Student: The target is a HEPN AbiU2-like domain-containing protein from Bacteroidota: MAKSRHFLISNFLSGFGAAHNLLANAIESNTSFTEQVCLSATLIDGLLRLSLVMQQQLDTRKGVVDPILLFQSKRQKKFLSERIIYRRATENRIITKAIEKKLNLLHNKRNIIIHRYLISDIKTKDVILISRQYIRIYLLIKERHRGIHDKLIEQNIGMAKHFIVNPSDEQIQEHIMKKHL

The starting antibody Fv is: VH: DVQLQESGPSLVKPSQTLSLTCSVTGDSINSGLWSWIRKFPGNRLEYMGYVNNKNYTYYNPSLKSRISITRDTSKNQYYLDLNSVTTEDTATYYCANRGKGYWGQGTLVTVSA VL: DIVLTQSPATLSVTPGNSVSLSCRASQSVYDDLHWYQQKSHESPRLLIKFANKLESGIPSRFSGSGSGTDFTLSINSVETEDFGMYFCQQTPGSLRTFGGGTKLEIK

Co-folded model of the target and the binder:
Amino acid sequence: MAKSRHFLISNFLSGFGAAHNLLANAIESNTSFTEQVCLSATLIDGLLRLSLVMQQQLDTRKGVVDPILLFQSKRQKKFLSERIIYRRATENRIITKAIEKKLNLLHNKRNIIIHRYLISDIKTKDVILISRQYIRIYLLIKERHRGIHDKLIEQNIGMAKHFIVNPSDEQIQEHIMKKHL
Amino acid sequence: DVQLQESGPSLVKPSQTLSLTCSVTGDSINSGLWSWIRKFPGNRLEYMGYVNNKNYTYYNPSLKSRISITRDTSKNQYYLDLNSVTTEDTATYYCANRGKGYWGQGTLVTVSA
Amino acid sequence: DIVLTQSPATLSVTPGNSVSLSCRASQSVYDDLHWYQQKSHESPRLLIKFANKLESGIPSRFSGSGSGTDFTLSINSVETEDFGMYFCQQTPGSLRTFGGGTKLEIK
């Protein structure tokens, strides 16, 4: 059975909110730069996936949620990698080609940090720089995502009809934090 | 036929709060984005912010500490409060719905001692 | 922040001639660029949305082109009713900024 639209959205937003608050805490503390890299990469992927759902709703004027964008079960063999998401985001004019290129380069460095840090030439200062580059791009995508969400609200279609949910909205983030803490 | 109409004081003293009302007829504020925009002397337009159909707001960062946009759906009205005004806040204030292209006529507010 | 630069600031034209107004963005705004007209003592009126889509009720002598950072509003055979201010507006995010405007005036 396919997961319901409400489950797909609710499950995704709960996880997104938690990850966003962890990143915000790490940034404020000016520590845990490896965590900042991982959370930023995860949040970027999430925002692009949600933006793709919203853009599809804008294009079709229907409230469809493609489950492959927001959920992966244990039995599901087909899934969309982060790099495929970057490419699709460019194709749908959510990000520019220049941002896609930067994300692919950062993805390479994130993989080295996670899997090969001790056997690489990456230094602590490099992780700090990579985290700052990731956060800069995250903030750009956050603003772009909010703009796409605003268009849904203006046109009263899809997710805007049933839920007012923008995971990058500070007001919504505060509500999610109270619920998880 | 949709109409937006601004109302409020035309003269406000420095350090006071500028409060304006947008009355909407012919459409409901229960959907869409309801904005405030101002035009300074010299024809410069500034987007101030919006309130949406679920009471979430977006404010121009240059105004974020001073601005509040609220609504009352029972009266089909939404409001602008701009705190701690100075003479630099003298402008014509418009309410508008971006998605539907409707603007009010605008109201000139002068901030002067 | 995205800055929109409109040029020229003032454009004098004899009715019947055609003109082009420029709007340049400091970074990509995709197709999320709109054109407004404001005549003296009137509220702004939407002319073109999403770079090149003519708003209902706007004369066909108005057209828009461009994408990304470089946008043009064209008026073919300017009429006397067209004189006034023209503004571009960008909307890819929530902050919706306007250009400084171009004043179209009679020569």
């Amino acid at each position: 059975m396919a997961k319901s639209r409400h489950f797909l959205i609710s499950n995704f937003l709960s996880g997104f909110g938690a990850a966003h608050n962890l990143l915000a805490n790490a940034i404020e503390s000016n520590t845990s730069f490896t965590e900042q890299v991982c959370l930023s990469a995860t949040l970027i992927d999430g925002l692009l996936r949600l933006s793709l759902v919203m853009q599809q709703q804008l294009d079709t004027r229907k409230g469809v949620v493609d489950p492959i964008l927001l959920f992966q079960s244990k039995r599901q063999k087909k899934f969309l990698s982060e790099r495929i998401i970057y490419r699709r985001a460019t194709e749908n004019r959510i990000i520019t080609k220049a941002i896609e290129k930067k994300l692919n380069l950062l993805h390479n460095k994130r993989n080295i940090i996670i899997h090969r840090y001790l056997i690489s030439d990456i230094k602590t200062k490099d992780v700090i720089l990579i985290s700052r580059q990731y956060i800069r791009i995250y903030l750009l995508i956050k603003e772009r995502h909010r703009g796409i969400h605003d268009k849904l609200i203006e046109q009263n279609i899809g997710m805007a009809k049933h839920f007012i949910v923008n995971p990058s909205d500070e007001q919504i983030q505060e509500h999610i934090m109270k619920k998880h803490l | 036929d949709v109409q937006l109409q601004e109302s409020g004081p035309s003269l406000v003293k420095p350090s006071q709060t500028l409060s304006l009302t947008c009355s909407v007829t012919g459409d409901s504020i229960n959907s869409g984005l309801w904005s405030w925009i101002r035009k300074f002397p010299g024809n410069r337009l500034e987007y101030m912010g919006y309130v949406n159909n679920k009471n979430y707001t977006y404010y121009n960062p240059s105004l974020k500490s001073r601005i509040s946009i609220t609504r009352d759906t029972s009266k089909n009205q939404y409001y602008l409060d701009l705190n701690s005004v100075t003479t630099e806040d003298t402008a014509t204030y418009y309410c508008a719905n971006r998605g539907k292209g409707y603007w009010g006529q605008g109201t000139l507010v002068t901030v002067s001692a | 922040d995205i800055v929109l630069t409109q040029s020229p600031a003032t454009l004098s034209v004899t009715p019947g001639n055609s003109v082009s107004l420029s709007c340049r963005a400091s970074q990509s705004v995709y197709d999320d660029l709109h054109w407004y007209q404001q005549k003296s003592h009137e509220s702004p009126r939407l002319l073109i949305k999403f770079a090149n889509k003519l708003e209902s009720g706007i004369p066909s002598r108005f057209s828009g082109s461009g994408s990304g950072t470089d946008f043009t509003l064209s008026i073919n055979s300017v009429e006397t009713e067209d004189f006034g201010m023209y503004f571009c507006q960008q909307t890819p995010g929530s902050l919706r900024t306007f250009g400084g405007g171009t004043k179209l005036e009679i020569k």

Where does it sit?

Tutor: Against a charged helical stretch from Glu143 to Gln155, with loops at Arg93–Thr96 and Ile164–Val165 nearby. Target residues carry no prefix, H: and L: mark the heavy and light chains, and numbering is sequential along each. All structures and outcomes are computed, not measured. Each round is compared with the reference, the best design so far.

Student: H:Tyr58 rests against Arg146, and H:Arg98 in CDR-H3 forms a salt bridge with Glu154. Does H:Tyr58→Trp/H:Arg98→Tyr leave affinity intact?

Tutor: Yes, predicted affinity holds, and the reference stays. The tryptophan still meets Arg146, while the tyrosine only grazes Glu154. That bridge may be dispensable because L:Arg96 also pairs with Glu154.

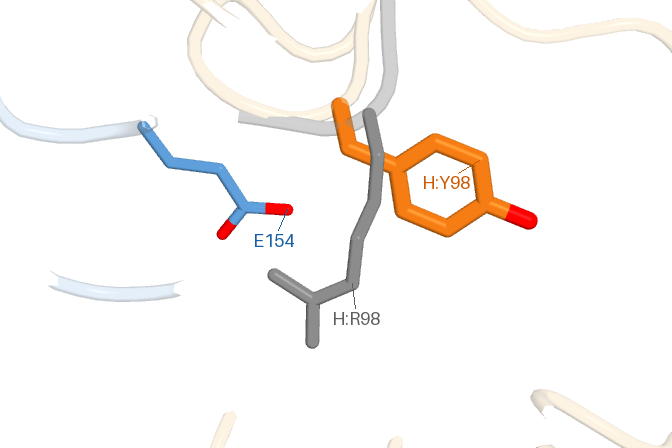
H:Arg98→Tyr beside Glu154, with old side chains gray, new ones orange and target residues blue. Each close-up shows one of several predicted models, with close polar atoms joined by dashes; the text follows the consensus of the predictions, so the two can differ.

Student: In CDR-L1, L:Val29 has no steady contact, while L:Tyr30 lies against Arg93–Thr96 and Arg144, hydrogen-bonding to Ile94's backbone. Is L:Val29→Ile/L:Tyr30→Phe a stronger or weaker binder?

Tutor: Stronger, as predicted, and it becomes the reference. Phenylalanine keeps the packing without the hydrogen bond, so the ring seems to matter more than the hydroxyl. The isoleucine makes no steady contact, but could contribute indirectly.

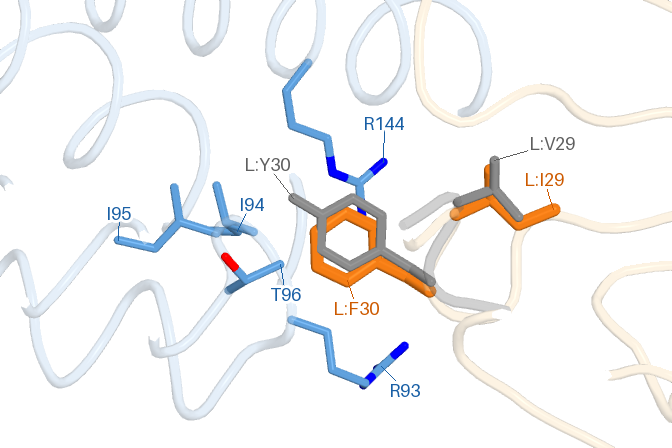
L:Val29→Ile/L:Tyr30→Phe with Arg93–Thr96 and Arg144.

Student: L:Asp32 bridges to Arg144 and Lys151, and L:Arg96 to Asp150 and Glu154. What is your best estimate for L:Asp32→Trp/L:Arg96→Glu?

Tutor: Binding weakens greatly, by this estimate, and no reliable pose emerges. Both sets of salt bridges are probably forfeited, with glutamate brought toward two acids.

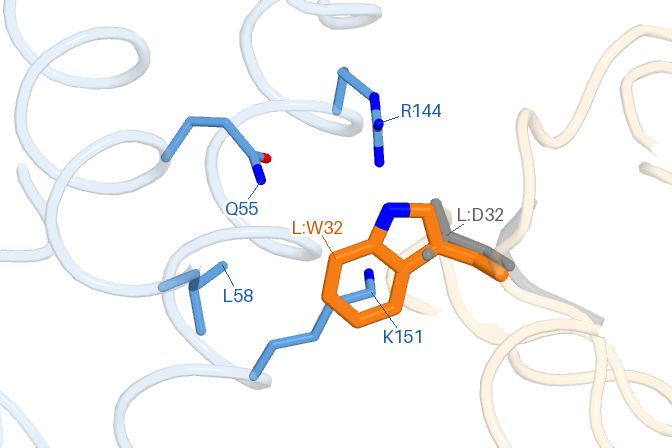
L:Asp32→Trp, overlaid on the reference pose, with Arg144 and Lys151.

Student: H:Tyr56 touches Ile164 and Gln171, and L:Pro92's backbone hydrogen-bonds to Arg144. What is the expected outcome of H:Tyr56→Ser/L:Pro92→Ala?

Tutor: Probably unchanged binding, so neither is kept. Serine loses the packing, apparently at little cost. Alanine retains the backbone bond, which needs no particular side chain.

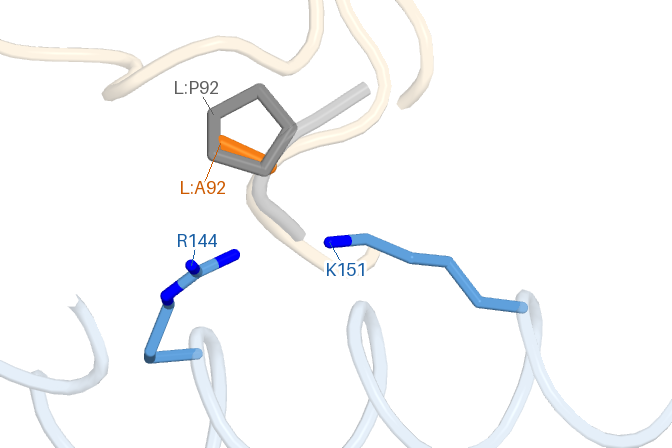
L:Pro92→Ala with Arg144 and Lys151.

Student: L:Asp31 brushes Arg93, and L:Thr91 in CDR-L3 has a backbone hydrogen bond with Lys151. What affinity change is expected for L:Asp31→Gln/L:Thr91→Asp?

Tutor: A predicted increase, giving a new reference. Glutamine packs against Arg93, and aspartate adds a salt bridge to Lys151. Together they seem to outweigh the acid's closeness to Glu154.

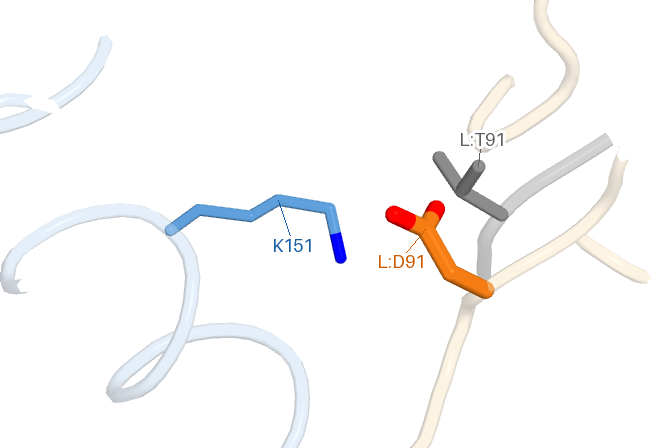
L:Thr91→Asp beside Lys151.

Student: H:Gly32 lightly touches Ile153 and Glu154, as H:Tyr58 now does Arg146. Does H:Gly32→Lys/H:Tyr58→Leu weaken or strengthen association?

Tutor: It weakens predicted association sharply, leaving no dependable pose. Those slight contacts don't explain it. Lysine might crowd the helix or distort CDR-H1, but leucine could also be responsible.

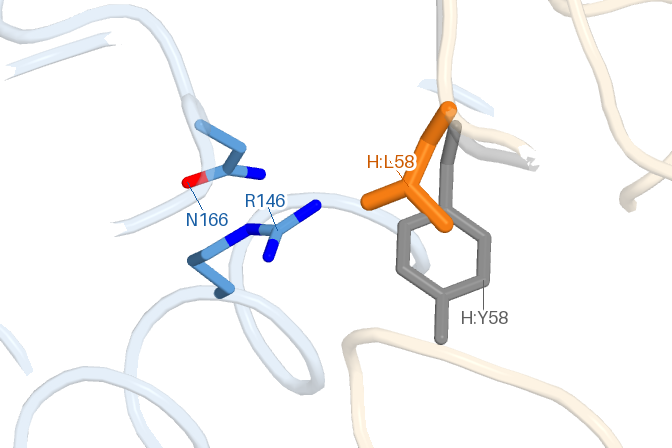
H:Tyr58→Leu, overlaid on the reference pose, with Arg146 and Asn166.

Student: L:Gln31 rests on Arg93, and L:Asp91 pairs with Lys151. Does L:Gln31→Arg/L:Asp91→Trp preserve affinity?

Tutor: No, predicted affinity drops steeply, and the placement becomes uncertain. Arginine may repel Arg93, while tryptophan trades a charge partner for bulk that may not fit.

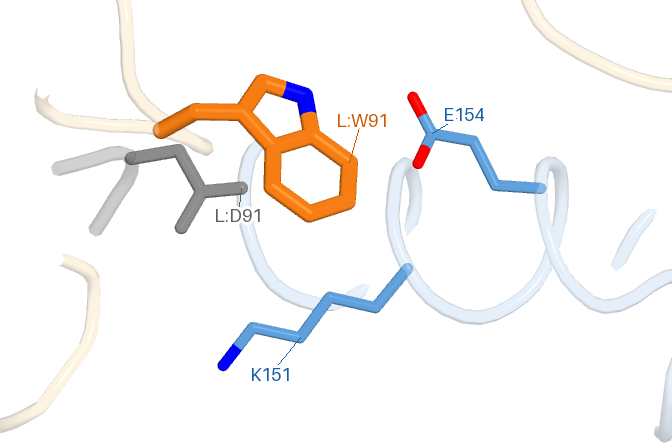
L:Asp91→Trp with Lys151 and Glu154.

Student: L:Asp91 still holds Lys151, and L:Leu95 grazes Glu143. Is L:Asp91→Glu/L:Leu95→His stronger or weaker?

Tutor: Neither; it is predicted about on par, and the reference stands. Glutamate keeps the backbone bond and packs against Lys151 without the salt bridge, so that bridge appears nonessential. Histidine likewise only grazes Glu143.

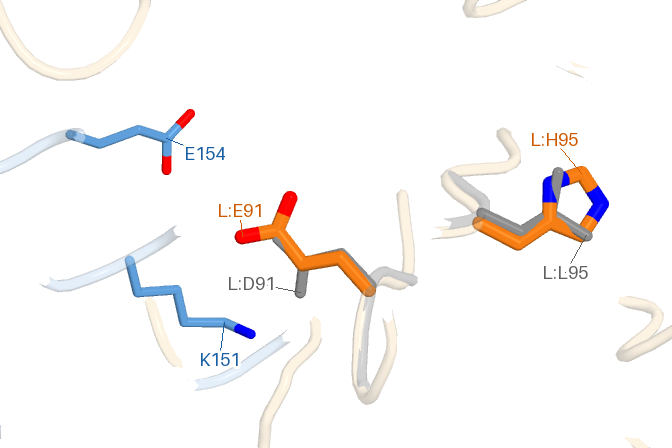
L:Asp91→Glu/L:Leu95→His with Lys151 and Glu154.

Student: In CDR-H2, H:Asn52 just reaches Ile153, and H:Lys54 just reaches Lys161. How would you estimate H:Asn52→Leu/H:Lys54→Tyr?

Tutor: It strengthens binding, by this estimate, and becomes the reference. Leucine packs against Asp150 and Ile153, and tyrosine against Ile164, plausibly covering exposed nonpolar surface. L:Gln31 also gains a hydrogen bond to Arg93.

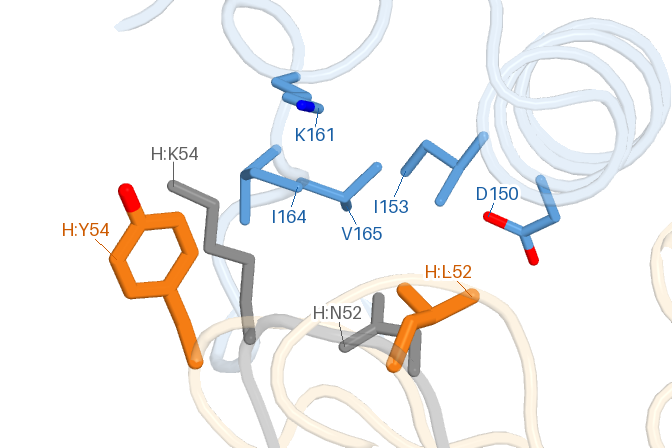
H:Asn52→Leu/H:Lys54→Tyr with Asp150, Ile153, Lys161 and Ile164.

Student: H:Tyr56 now leans on Val165, and L:Asp32 bridges to Arg144 and Lys151. What outcome is expected from H:Tyr56→Asn/L:Asp32→Arg?

Tutor: Probably much diminished binding, with no credible pose. Since H:56 tolerated serine, the likelier cause is arginine facing two positive target residues.

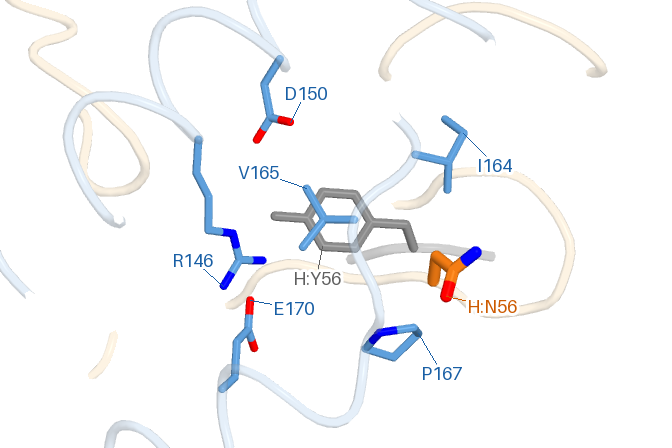
H:Tyr56→Asn, overlaid on the reference pose, with Arg146, Asp150 and Val165.

Student: H:Tyr56 contacts Val165, and L:Ser94 hydrogen-bonds to Glu143. What affinity change do you expect for H:Tyr56→Arg/L:Ser94→Ile?

Tutor: None to speak of in the prediction, so neither is adopted. Arginine bridges to Asp150 and touches Phe163, but sits near the positive Arg146. Isoleucine trades hydrogen bonds for packing on Glu143 and Arg146. Gains and losses may cancel.

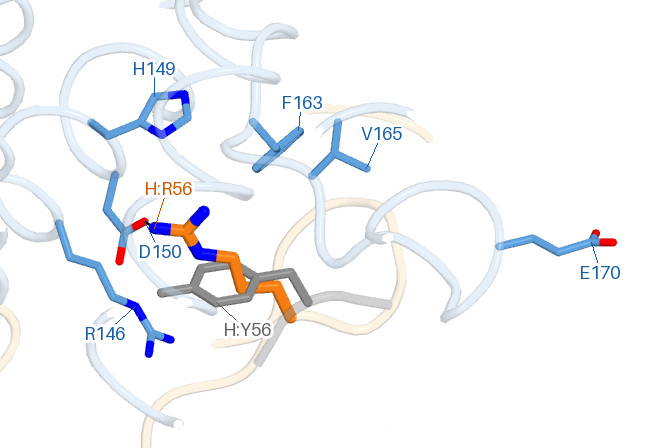
H:Tyr56→Arg with Arg146, Asp150, Phe163 and Val165.

Student: With H:Tyr56 on Val165 and L:Gly93 skimming Glu143 and Gly147, does H:Tyr56→Ser/L:Gly93→Lys weaken or strengthen association?

Tutor: Neither, as modelled, and the reference remains. Serine hydrogen-bonds to Arg146. Lysine bridges to Glu143, but L:Ser94 loses its bonds there, so one partner seems merely to replace another.

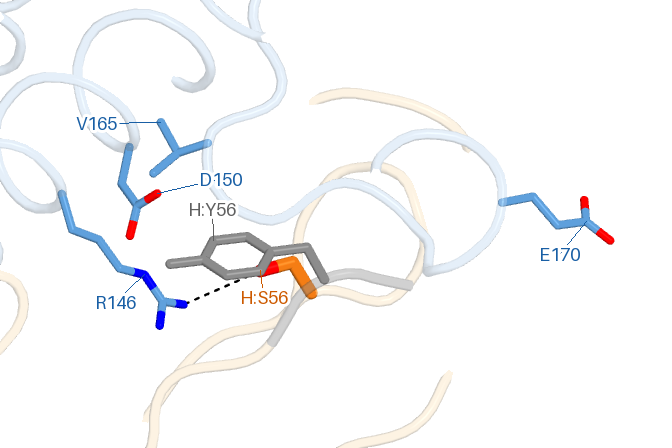
H:Tyr56→Ser with Arg146, Asp150 and Val165.

Student: H:Tyr54 covers Ile164, and framework L:Lys49 lies near the like-charged Arg61. Does affinity survive H:Tyr54→Ser/L:Lys49→Arg?

Tutor: Yes, predicted affinity is intact, though the pair isn't kept. Serine loses contact, while arginine packs against and hydrogen-bonds to Gln155. Either that compensates, or the tyrosine contributes little.

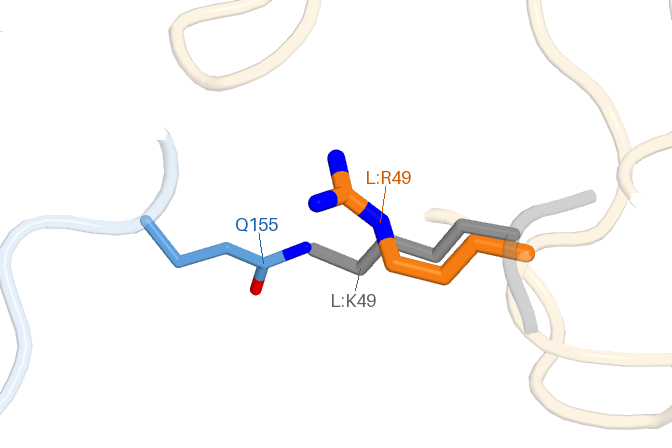
L:Lys49→Arg beside Gln155.

Student: H:Leu52 presses on Asp150 and Ile153, and H:Tyr54 on Ile164. Is H:Leu52→Asn/H:Tyr54→Arg stronger or weaker?

Tutor: Predicted weaker. Asparagine hardly reaches Ile153, and arginine lies against Phe163 instead of Ile164. With serine tolerated at H:54, losing leucine's packing is the likelier cost, though that isn't isolated.

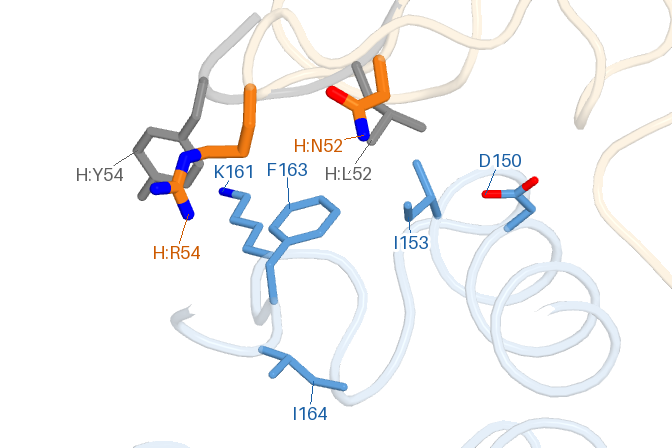
H:Leu52→Asn/H:Tyr54→Arg with Asp150, Ile153, Phe163 and Ile164.

Student: L:Phe50 in CDR-L2 lies against Lys151, and L:Arg96 bridges to Glu154. What is your estimate for L:Phe50→Leu/L:Arg96→Lys?

Tutor: It weakens binding, by this estimate. Neither new residue holds a contact, the pose shifts, and L:Asp32 loses its bridge to Lys151. Ring shape and arginine's broad charged tip may matter beyond hydrophobicity and charge.

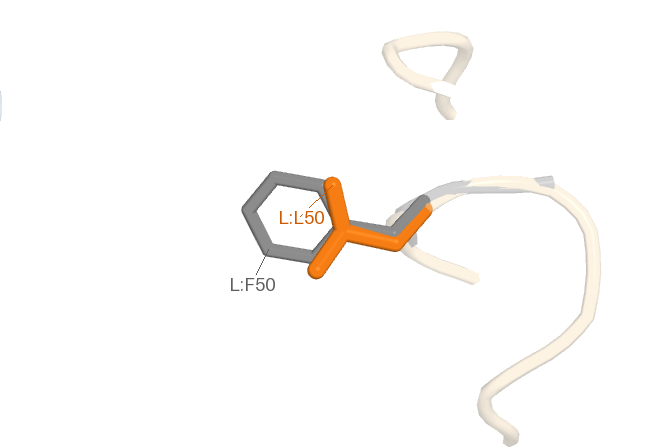
L:Phe50→Leu, with the old binder overlaid on the new pose and no target residue close enough to draw.

Student: L:Gln31 hydrogen-bonds to Arg93, and L:Pro92 has packing and a backbone bond with Arg144. What outcome is expected for L:Gln31→Asn/L:Pro92→Ala?

Tutor: Probably unchanged binding, leaving the reference in place. The shorter amide still engages Arg93. Alanine keeps the backbone bond without the packing, which seems to count for little.

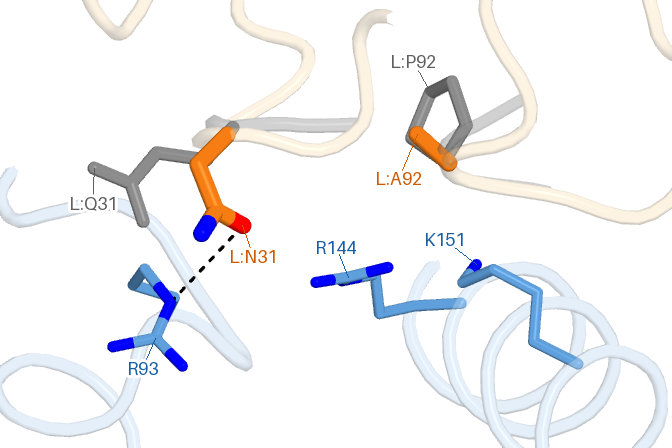
L:Gln31→Asn/L:Pro92→Ala with Arg93, Arg144 and Lys151, the old binder overlaid on the new pose.

Student: L:Phe30 nestles against Arg93–Thr96 and Arg144, and L:Arg96 pairs with Glu154. What affinity change is expected for L:Phe30→Gly/L:Arg96→Tyr?

Tutor: A large predicted decrease, with no trustworthy pose. Glycine removes a broadly packed ring and tyrosine removes a charge, so either loss could be decisive.

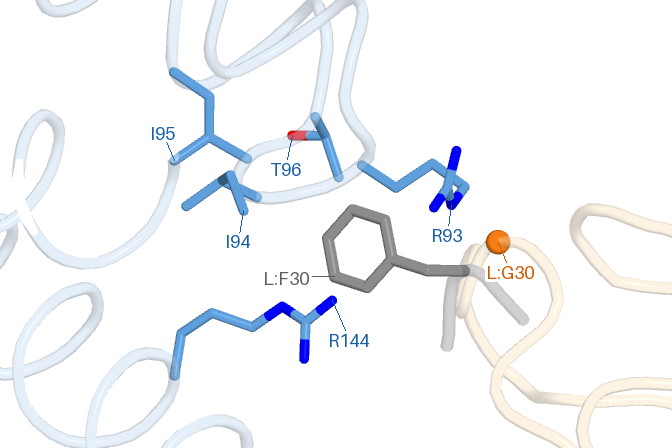
L:Phe30→Gly, overlaid on the reference pose, with Arg93–Thr96 and Arg144.

Student: Which design is best overall?

Tutor: The one carrying L:Val29→Ile/L:Tyr30→Phe, L:Asp31→Gln/L:Thr91→Asp and H:Asn52→Leu/H:Lys54→Tyr. It is predicted to bind far better than the start, with a confidently modelled interface: VH: DVQLQESGPSLVKPSQTLSLTCSVTGDSINSGLWSWIRKFPGNRLEYMGYVLNYNYTYYNPSLKSRISITRDTSKNQYYLDLNSVTTEDTATYYCANRGKGYWGQGTLVTVSA VL: DIVLTQSPATLSVTPGNSVSLSCRASQSIFQDLHWYQQKSHESPRLLIKFANKLESGIPSRFSGSGSGTDFTLSINSVETEDFGMYFCQQDPGSLRTFGGGTKLEIK

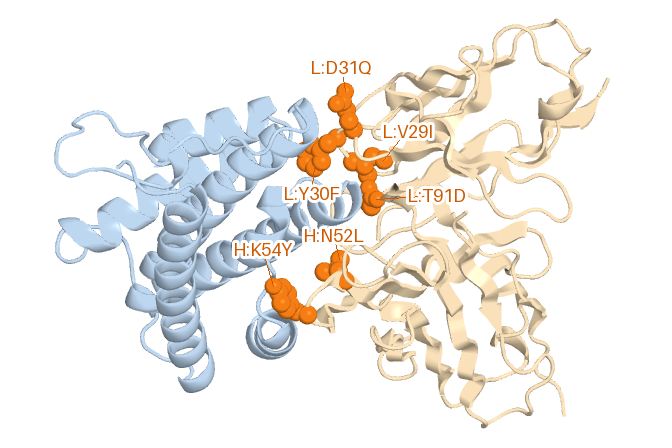
The final complex, target pale blue and binder pale orange, with side chains that differ from the start as orange spheres.

Student: So what does this target want?

Tutor: The predictions favor matching the helix's charges: acids at L:32 and L:91 toward Lys151, the former also reaching Arg144, and arginine at L:96 toward Glu154. They favor aromatic rings at L:30 against Arg93–Thr96 and L:50 against Lys151, a neutral amide at L:31 beside Arg93, and leucine at H:52 against Ile153. H:56 and L:92 appear more forgiving.

They disfavor replacing L:Asp32 or L:Arg96, especially with the opposite charge, stripping the ring from L:30, and adding bulk at L:91 or H:32. Since replacements came in pairs, each single-position preference remains an inference.